Side-chain swaps in a minibinder against UvsY

The target is UvsY from the phage family Kyanoviridae, possibly a single domain of the protein. Its binding site is almost entirely helical, with aromatic and aliphatic side chains flanked by charged ones.

Target sequence: MWKEDCKIDQNDLDTENFKVTVIHEKYLNLWSQFKLMLSDAEVKKNRMYKHKFEYYSGKAPASVYQEKPFNYKVLKGDLNTYIWADDEFIRTKQKMDYLETCINYLENVLKQCSNRGFQIKNVIELRKYENY

The starting binder, a helical design of 94 residues: NSIRREIKRLVRRIVRLQQRIIKLLRRALNEPDDDEIEDEAMRIGMEFIRAFATFVDIFDEDDYEELIKKLERLIDELEDLVDMLRRLLRRANQ

All structures and binding outcomes here are computed, and none is measured. Each step makes one or more swaps in the best design so far, called the incumbent.

Step 1 is Ala53Lys, in the binder's second helix, where alanine makes a backbone hydrogen bond with target Tyr27. The swap yields a binder predicted to grip more firmly, and it becomes the incumbent. Lys53 lies against target Tyr105 and Val109, so its long hydrocarbon stem probably covers surface that alanine cannot reach.

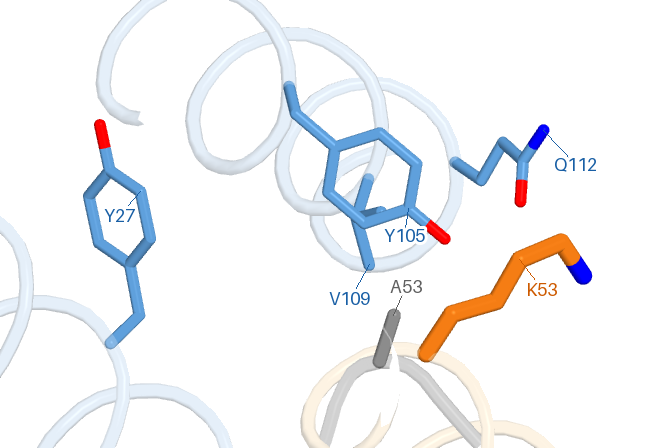
Ala53Lys, with the old side chain gray, the new one orange, and target Tyr27, Tyr105, Val109 and Gln112 blue. Each close-up shows one of several predicted models, with close polar atoms joined by dashes; only those that persist from model to model count as bonds in the text.

Step 2 is Asn30Met/Met42Lys/Arg50Pro. Asn30 hydrogen-bonds to target Lys44, Met42 rests on target Lys95 and Tyr98, and Arg50 grazes target Tyr105. Set against the incumbent, the variant is predicted to be far worse. The binder shifts, Met30 meets target Met37 and Lys95, and Lys42 approaches target Arg91. Charge repulsion or a proline within a helix could be responsible, but this step cannot separate them.

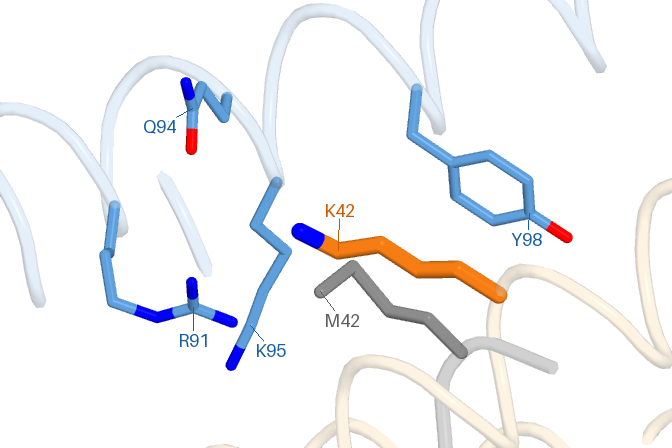
Met42Lys beside target Arg91, Gln94, Lys95 and Tyr98.

Step 3 is Leu29Ile/Ile49Leu/Asp60Gln. Leu29 brushes target Lys95 and Tyr98, Ile49 sits among target Phe34, Cys102, Tyr105 and Leu106, and Asp60 forms a salt bridge with target Arg116. The binder bearing these swaps greatly underperforms the incumbent in prediction. It cannot be placed reliably on the target, so no new contacts explain the loss.

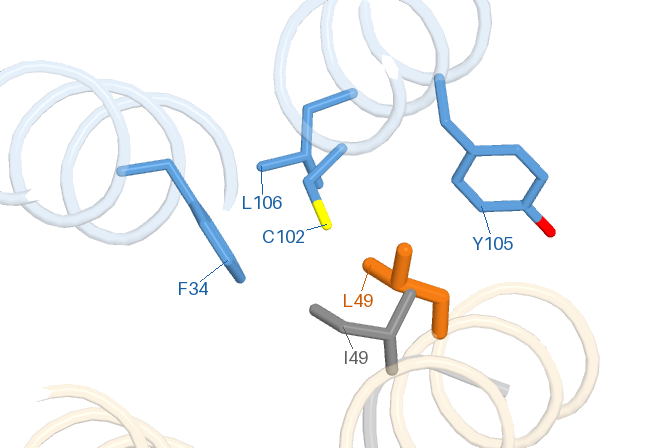
Ile49Leu with target Phe34, Cys102, Tyr105 and Leu106.

Step 4, Arg4Ser/Leu29Ile/Asp60Gln, repeats two of those swaps and replaces an arginine that touches target Asp14. Predicted affinity is sharply diminished, again without a dependable binding position. The shared pair falls under suspicion, although neither swap is isolated.

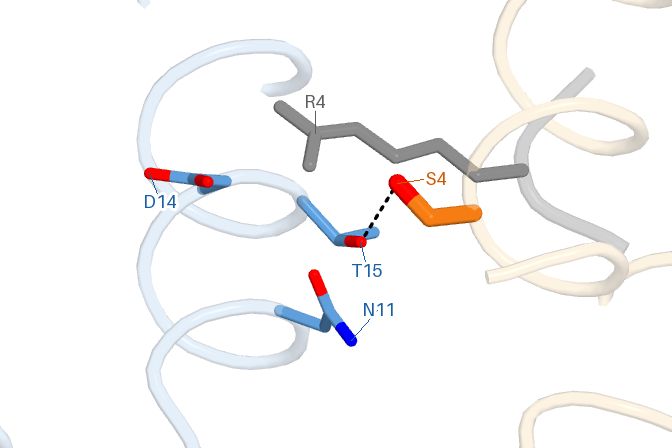
Arg4Ser near target Asn11, Asp14 and Thr15.

Step 5 is Leu29Gln/Glu38Asp/Tyr64Leu. Leu29 skims target Lys95 and Tyr98, Glu38 pairs with target Arg91 and Lys95, and Tyr64 leans on target Thr15. As for the outcome, the binder ends up with much worse predicted binding. Its placement is uncertain; the shorter aspartate may struggle to reach both positive partners.

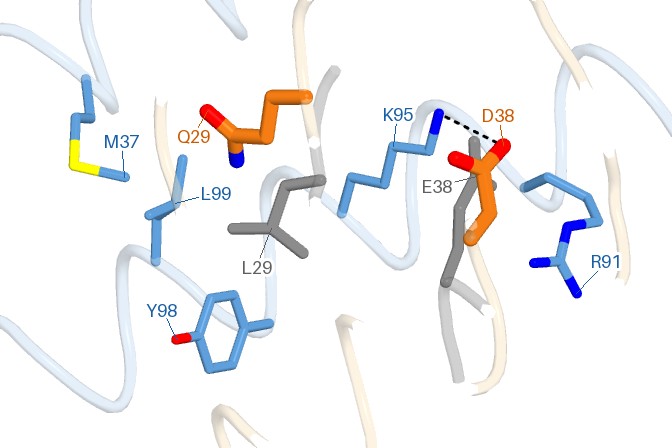
Glu38Asp and Leu29Gln with target Arg91, Lys95 and Tyr98.

Step 6 is Gly45Met/Val56Trp/Phe59Met, all in the second helix. Gly45 just reaches target Tyr98, Val56 contacts target Ile23 and Val109, and Phe59 covers target Lys19 and Ile23. This variant shows a large loss in computed affinity, and no credible complex emerges. Two small residues become bulky, which may crowd the interface.

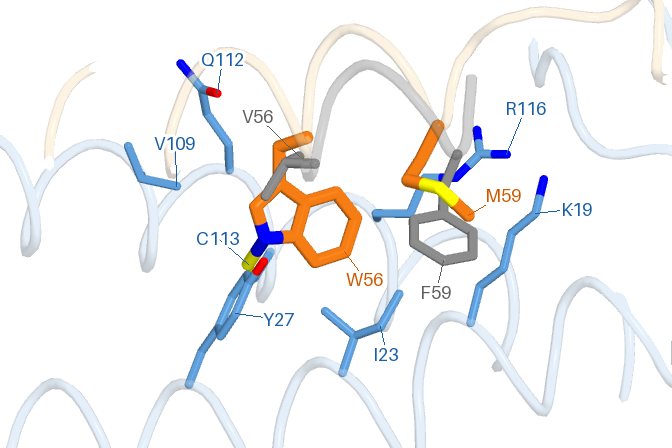
Val56Trp and Phe59Met with target Lys19, Ile23 and Val109.

Step 7 is Gln19Asp/Asp35Asn/Asp60Gln. Gln19 has no lasting target contact, while Asp35 and Asp60 form salt bridges with target Arg91 and Arg116, respectively. The swaps yield a binder expected to hold more firmly than the incumbent, and all three are kept. Asp19 gains a salt bridge to target Lys26, Asn35 hydrogen-bonds to target Arg91, and Gln60 only grazes target Arg116. The new charge pair plausibly helps while asparagine preserves a polar link, but the credit belongs to the set.

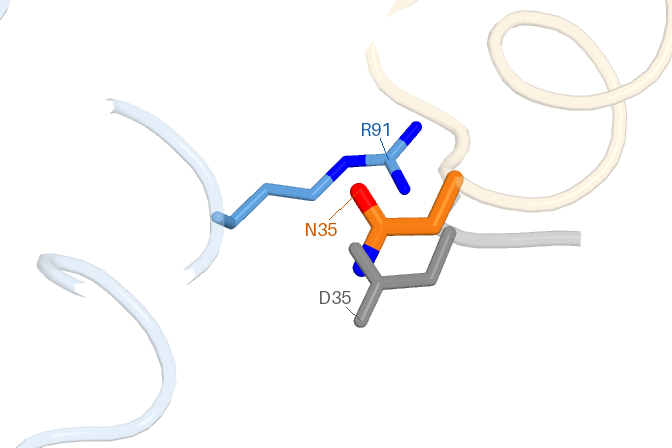
Asp35Asn beside target Arg91.

Step 8 is Ile22Val/Leu29Pro/Val56Ile. Ile22 touches target Gln33 and Phe34, Leu29 meets target Tyr98, and Val56 meets target Ile23 and Val109. Compared with the incumbent, the prediction is far worse, with no trustworthy placement. Proline lacks the amide hydrogen that helical bonding uses and may distort the first helix, though the other swaps could contribute.

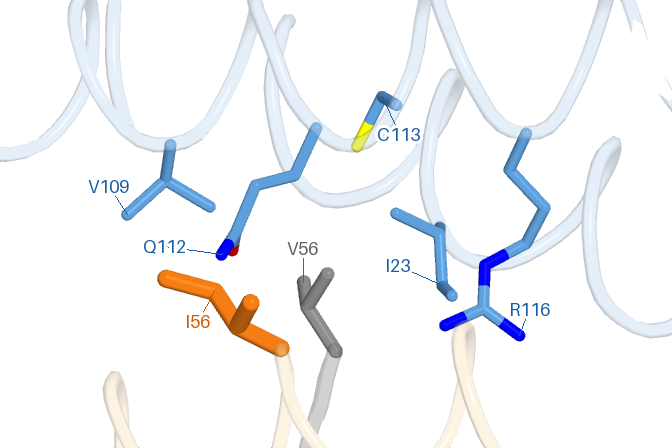
Val56Ile, overlaid on the earlier design's pose, with target Ile23, Val109 and Cys113.

Step 9 is Arg4Ser alone. Arg4 now touches target Asn11 and pairs with target Asp12. The binder bearing serine is predicted to perform like the incumbent, which stays. Ser4 hydrogen-bonds to target Thr15, suggesting that the salt bridge is dispensable or that this bond compensates.

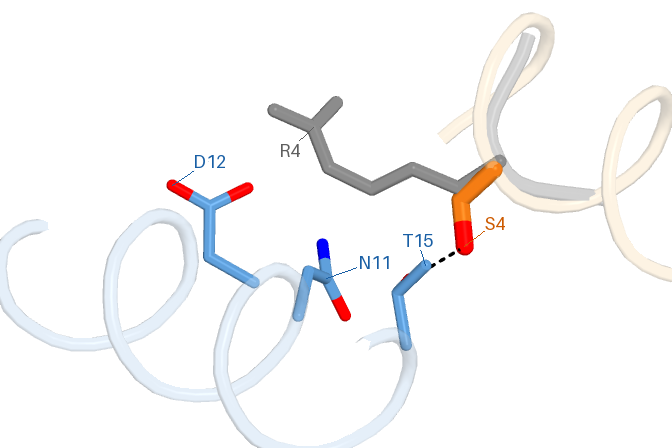
Arg4Ser near target Asn11, Asp12 and Thr15.

Step 10 is Lys8Val/Ile49Lys/Phe52Leu. Lys8 contacts target Asp14 and Phe18, Ile49 occupies the patch around target Phe34 and Leu106, and Phe52 spans target Lys26, Tyr27, Leu30, Leu106 and Val109. Modelled affinity is diminished. Val8 keeps target Phe18 but loses the salt bridge, Lys49 touches only target Thr101 and Cys102, and Leu52 reaches only target Tyr27 and Leu30. Poorer coverage of nonpolar surface, with a charge placed in it, is a likely cause.

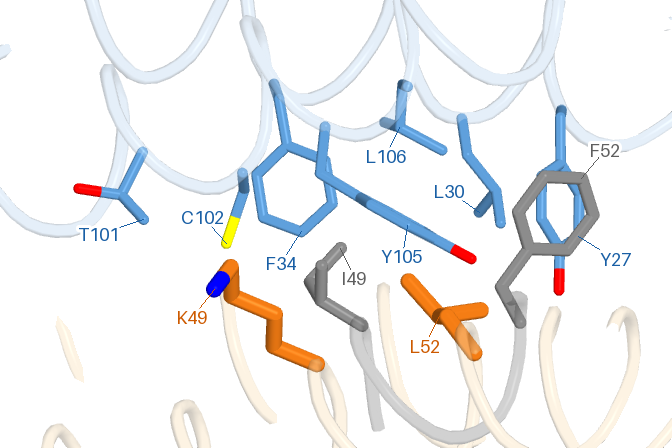
Phe52Leu and Ile49Lys with target Tyr27, Leu30, Phe34, Cys102 and Leu106.

Step 11 is Arg50Pro alone, replacing a residue in slight contact with target Tyr105. The binder ends up binding far worse in prediction. Pro50 makes no stable contact, and binder Ile22 and Leu25 lose target Gln33 and Phe34, respectively. Since the arginine offers so little contact, the likely cause is disruption of the second helix, which could also account for step 2.

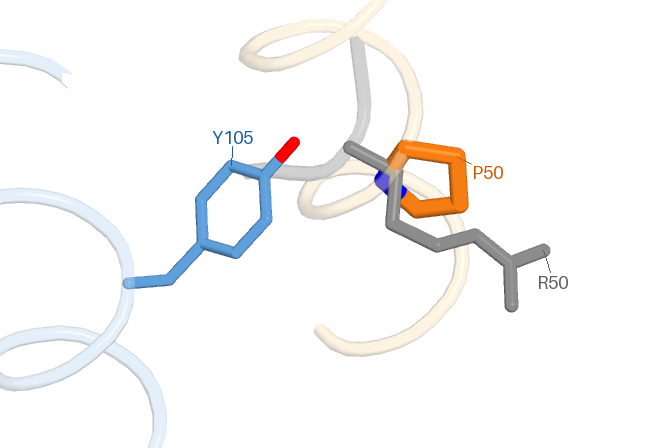
Arg50Pro beside target Tyr105.

Step 12 is Asn30Met/Ile49Leu/Phe59Leu. Asn30 brushes target Lys44, Ile49 contacts target Phe34, Cys102, Tyr105 and Leu106, and Phe59 rests on target Lys19 and Ile23. This variant shows a gain in predicted affinity and becomes the incumbent. Both leucines keep their predecessors' partners, and Leu59 adds a backbone hydrogen bond with target Lys19. Met30 adds one with target Lys44 and settles against target Met37 and Lys95. Its extra nonpolar reach may help, although no swap is tested alone.

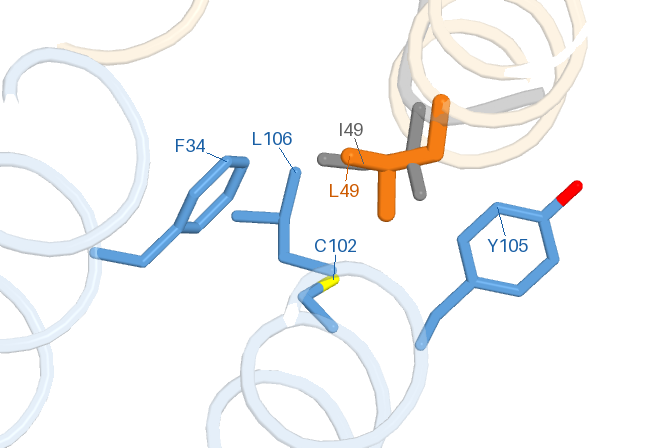
Ile49Leu among target Phe34, Cys102, Tyr105 and Leu106.

Step 13 is Tyr64Ser, in the third helix, where tyrosine touches target Asp12 and Thr15 and hydrogen-bonds to target Glu16. The swap yields a binder predicted to grip about as firmly, and the incumbent stays. Ser64 has no persistent contact, so the tyrosine's interactions apparently add little.

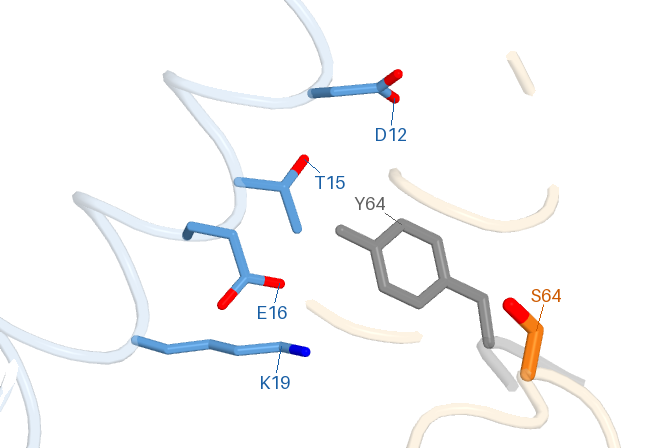
Tyr64Ser with target Asp12, Thr15, Glu16 and Lys19.

Step 14 is Lys8Trp/Met42Lys/Gln60Glu. Lys8 engages target Asp14 and Phe18, Met42 lies on target Lys95 and Tyr98, and Gln60 touches target Arg116. Set against the incumbent, the variant is computed to be about equivalent and is not kept. Trp8 retains only target Phe18, Lys42 holds target Tyr98 but nears the like charge of target Arg91, and Glu60 forms a salt bridge with target Arg116. Gains and losses may cancel, or each may be small.

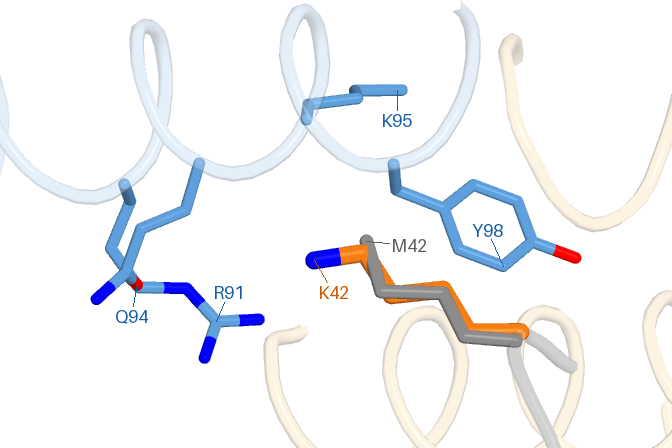
Met42Lys with target Arg91, Gln94, Lys95 and Tyr98.

Step 15 is Ile22Val/Leu29Ile/Asn35Tyr. Ile22 contacts target Leu30, Gln33 and Phe34, Leu29 engages target Lys95 and Tyr98, and Asn35 hydrogen-bonds to target Arg91. The binder bearing these swaps is predicted to perform like the incumbent, which remains. Val22 keeps only target Gln33, Ile29 adds packing against target Lys95, and Tyr35 lies on target Arg91 without the hydrogen bond. This binder contains all three residues introduced in step 3, so their effect seems to depend on the surrounding sequence.

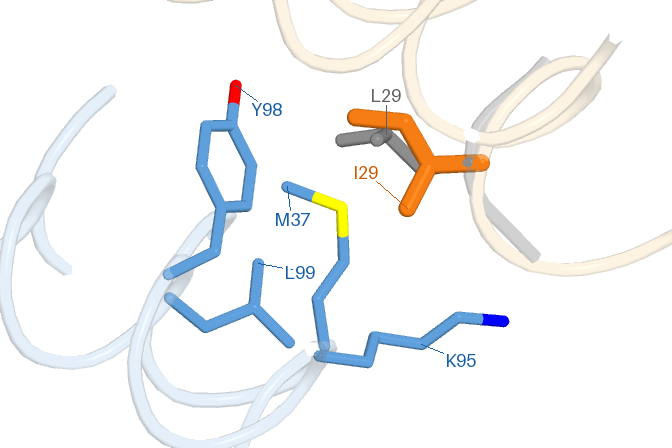
Leu29Ile with target Met37, Lys95, Tyr98 and Leu99.

Step 16 is Gly45Tyr/Tyr64Trp/Leu67Trp. Gly45 and Leu67 lightly touch target Tyr98 and Lys19, respectively, and Tyr64 contacts target Asp12, Thr15 and Glu16. Predicted affinity is greatly diminished, and the binder has no reliable placement. As in step 6, a large residue replaces Gly45, hinting at limited room there, though other swaps accompany it both times.

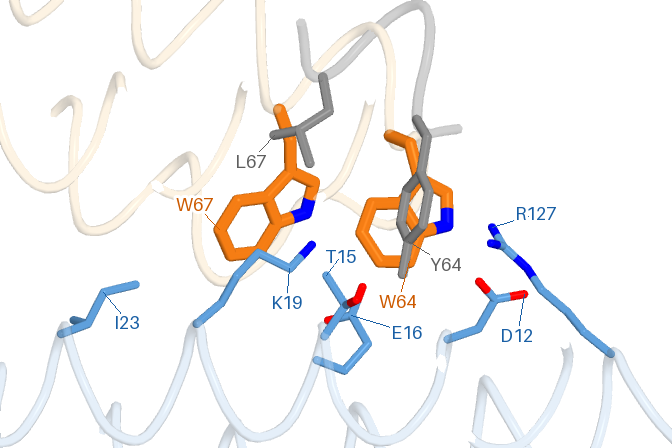
Tyr64Trp and Leu67Trp with target Asp12, Thr15, Glu16 and Lys19.

The best design overall comes from step 12 and is predicted to bind far better than the start. It carries Gln19Asp/Asn30Met/Asp35Asn/Ile49Leu/Ala53Lys/Phe59Leu/Asp60Gln.

Its sequence: NSIRREIKRLVRRIVRLQDRIIKLLRRALMEPDDNEIEDEAMRIGMEFLRAFKTFVDILQEDDYEELIKKLERLIDELEDLVDMLRRLLRRANQ

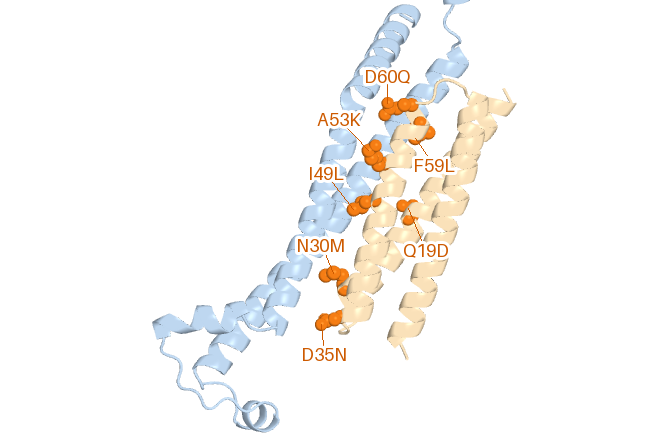
The final complex, with the target pale blue, the binder pale orange, and side chains that differ from the start as orange spheres.

The predictions favor a nonpolar face on the binder's second helix, with Leu or Ile at 49, Phe52, Val56 and Leu or Phe at 59 covering target Ile23, Tyr27, Leu30, Phe34, Leu106 and Val109. Beside it they favor the long side chain of Lys53 against target Tyr105 and Val109, the only gain traced to a single swap. From the first helix, binder Ile22, Leu25 and Met30 extend the packing over target Phe34 and Met37.

Around this core, the favored design meets positive target residues with acidic or polar groups: Asp19 for target Lys26, Asn35, Glu38 and Asp39 for target Arg91, and Gln60 and Asp62 for target Arg116. Binder positions 4 and 64 each tolerate serine. The predictions argue against proline within the helices, most clearly at 50, and more tentatively against bulk at 45 and 56 or a charge at 49 combined with a smaller residue at 52.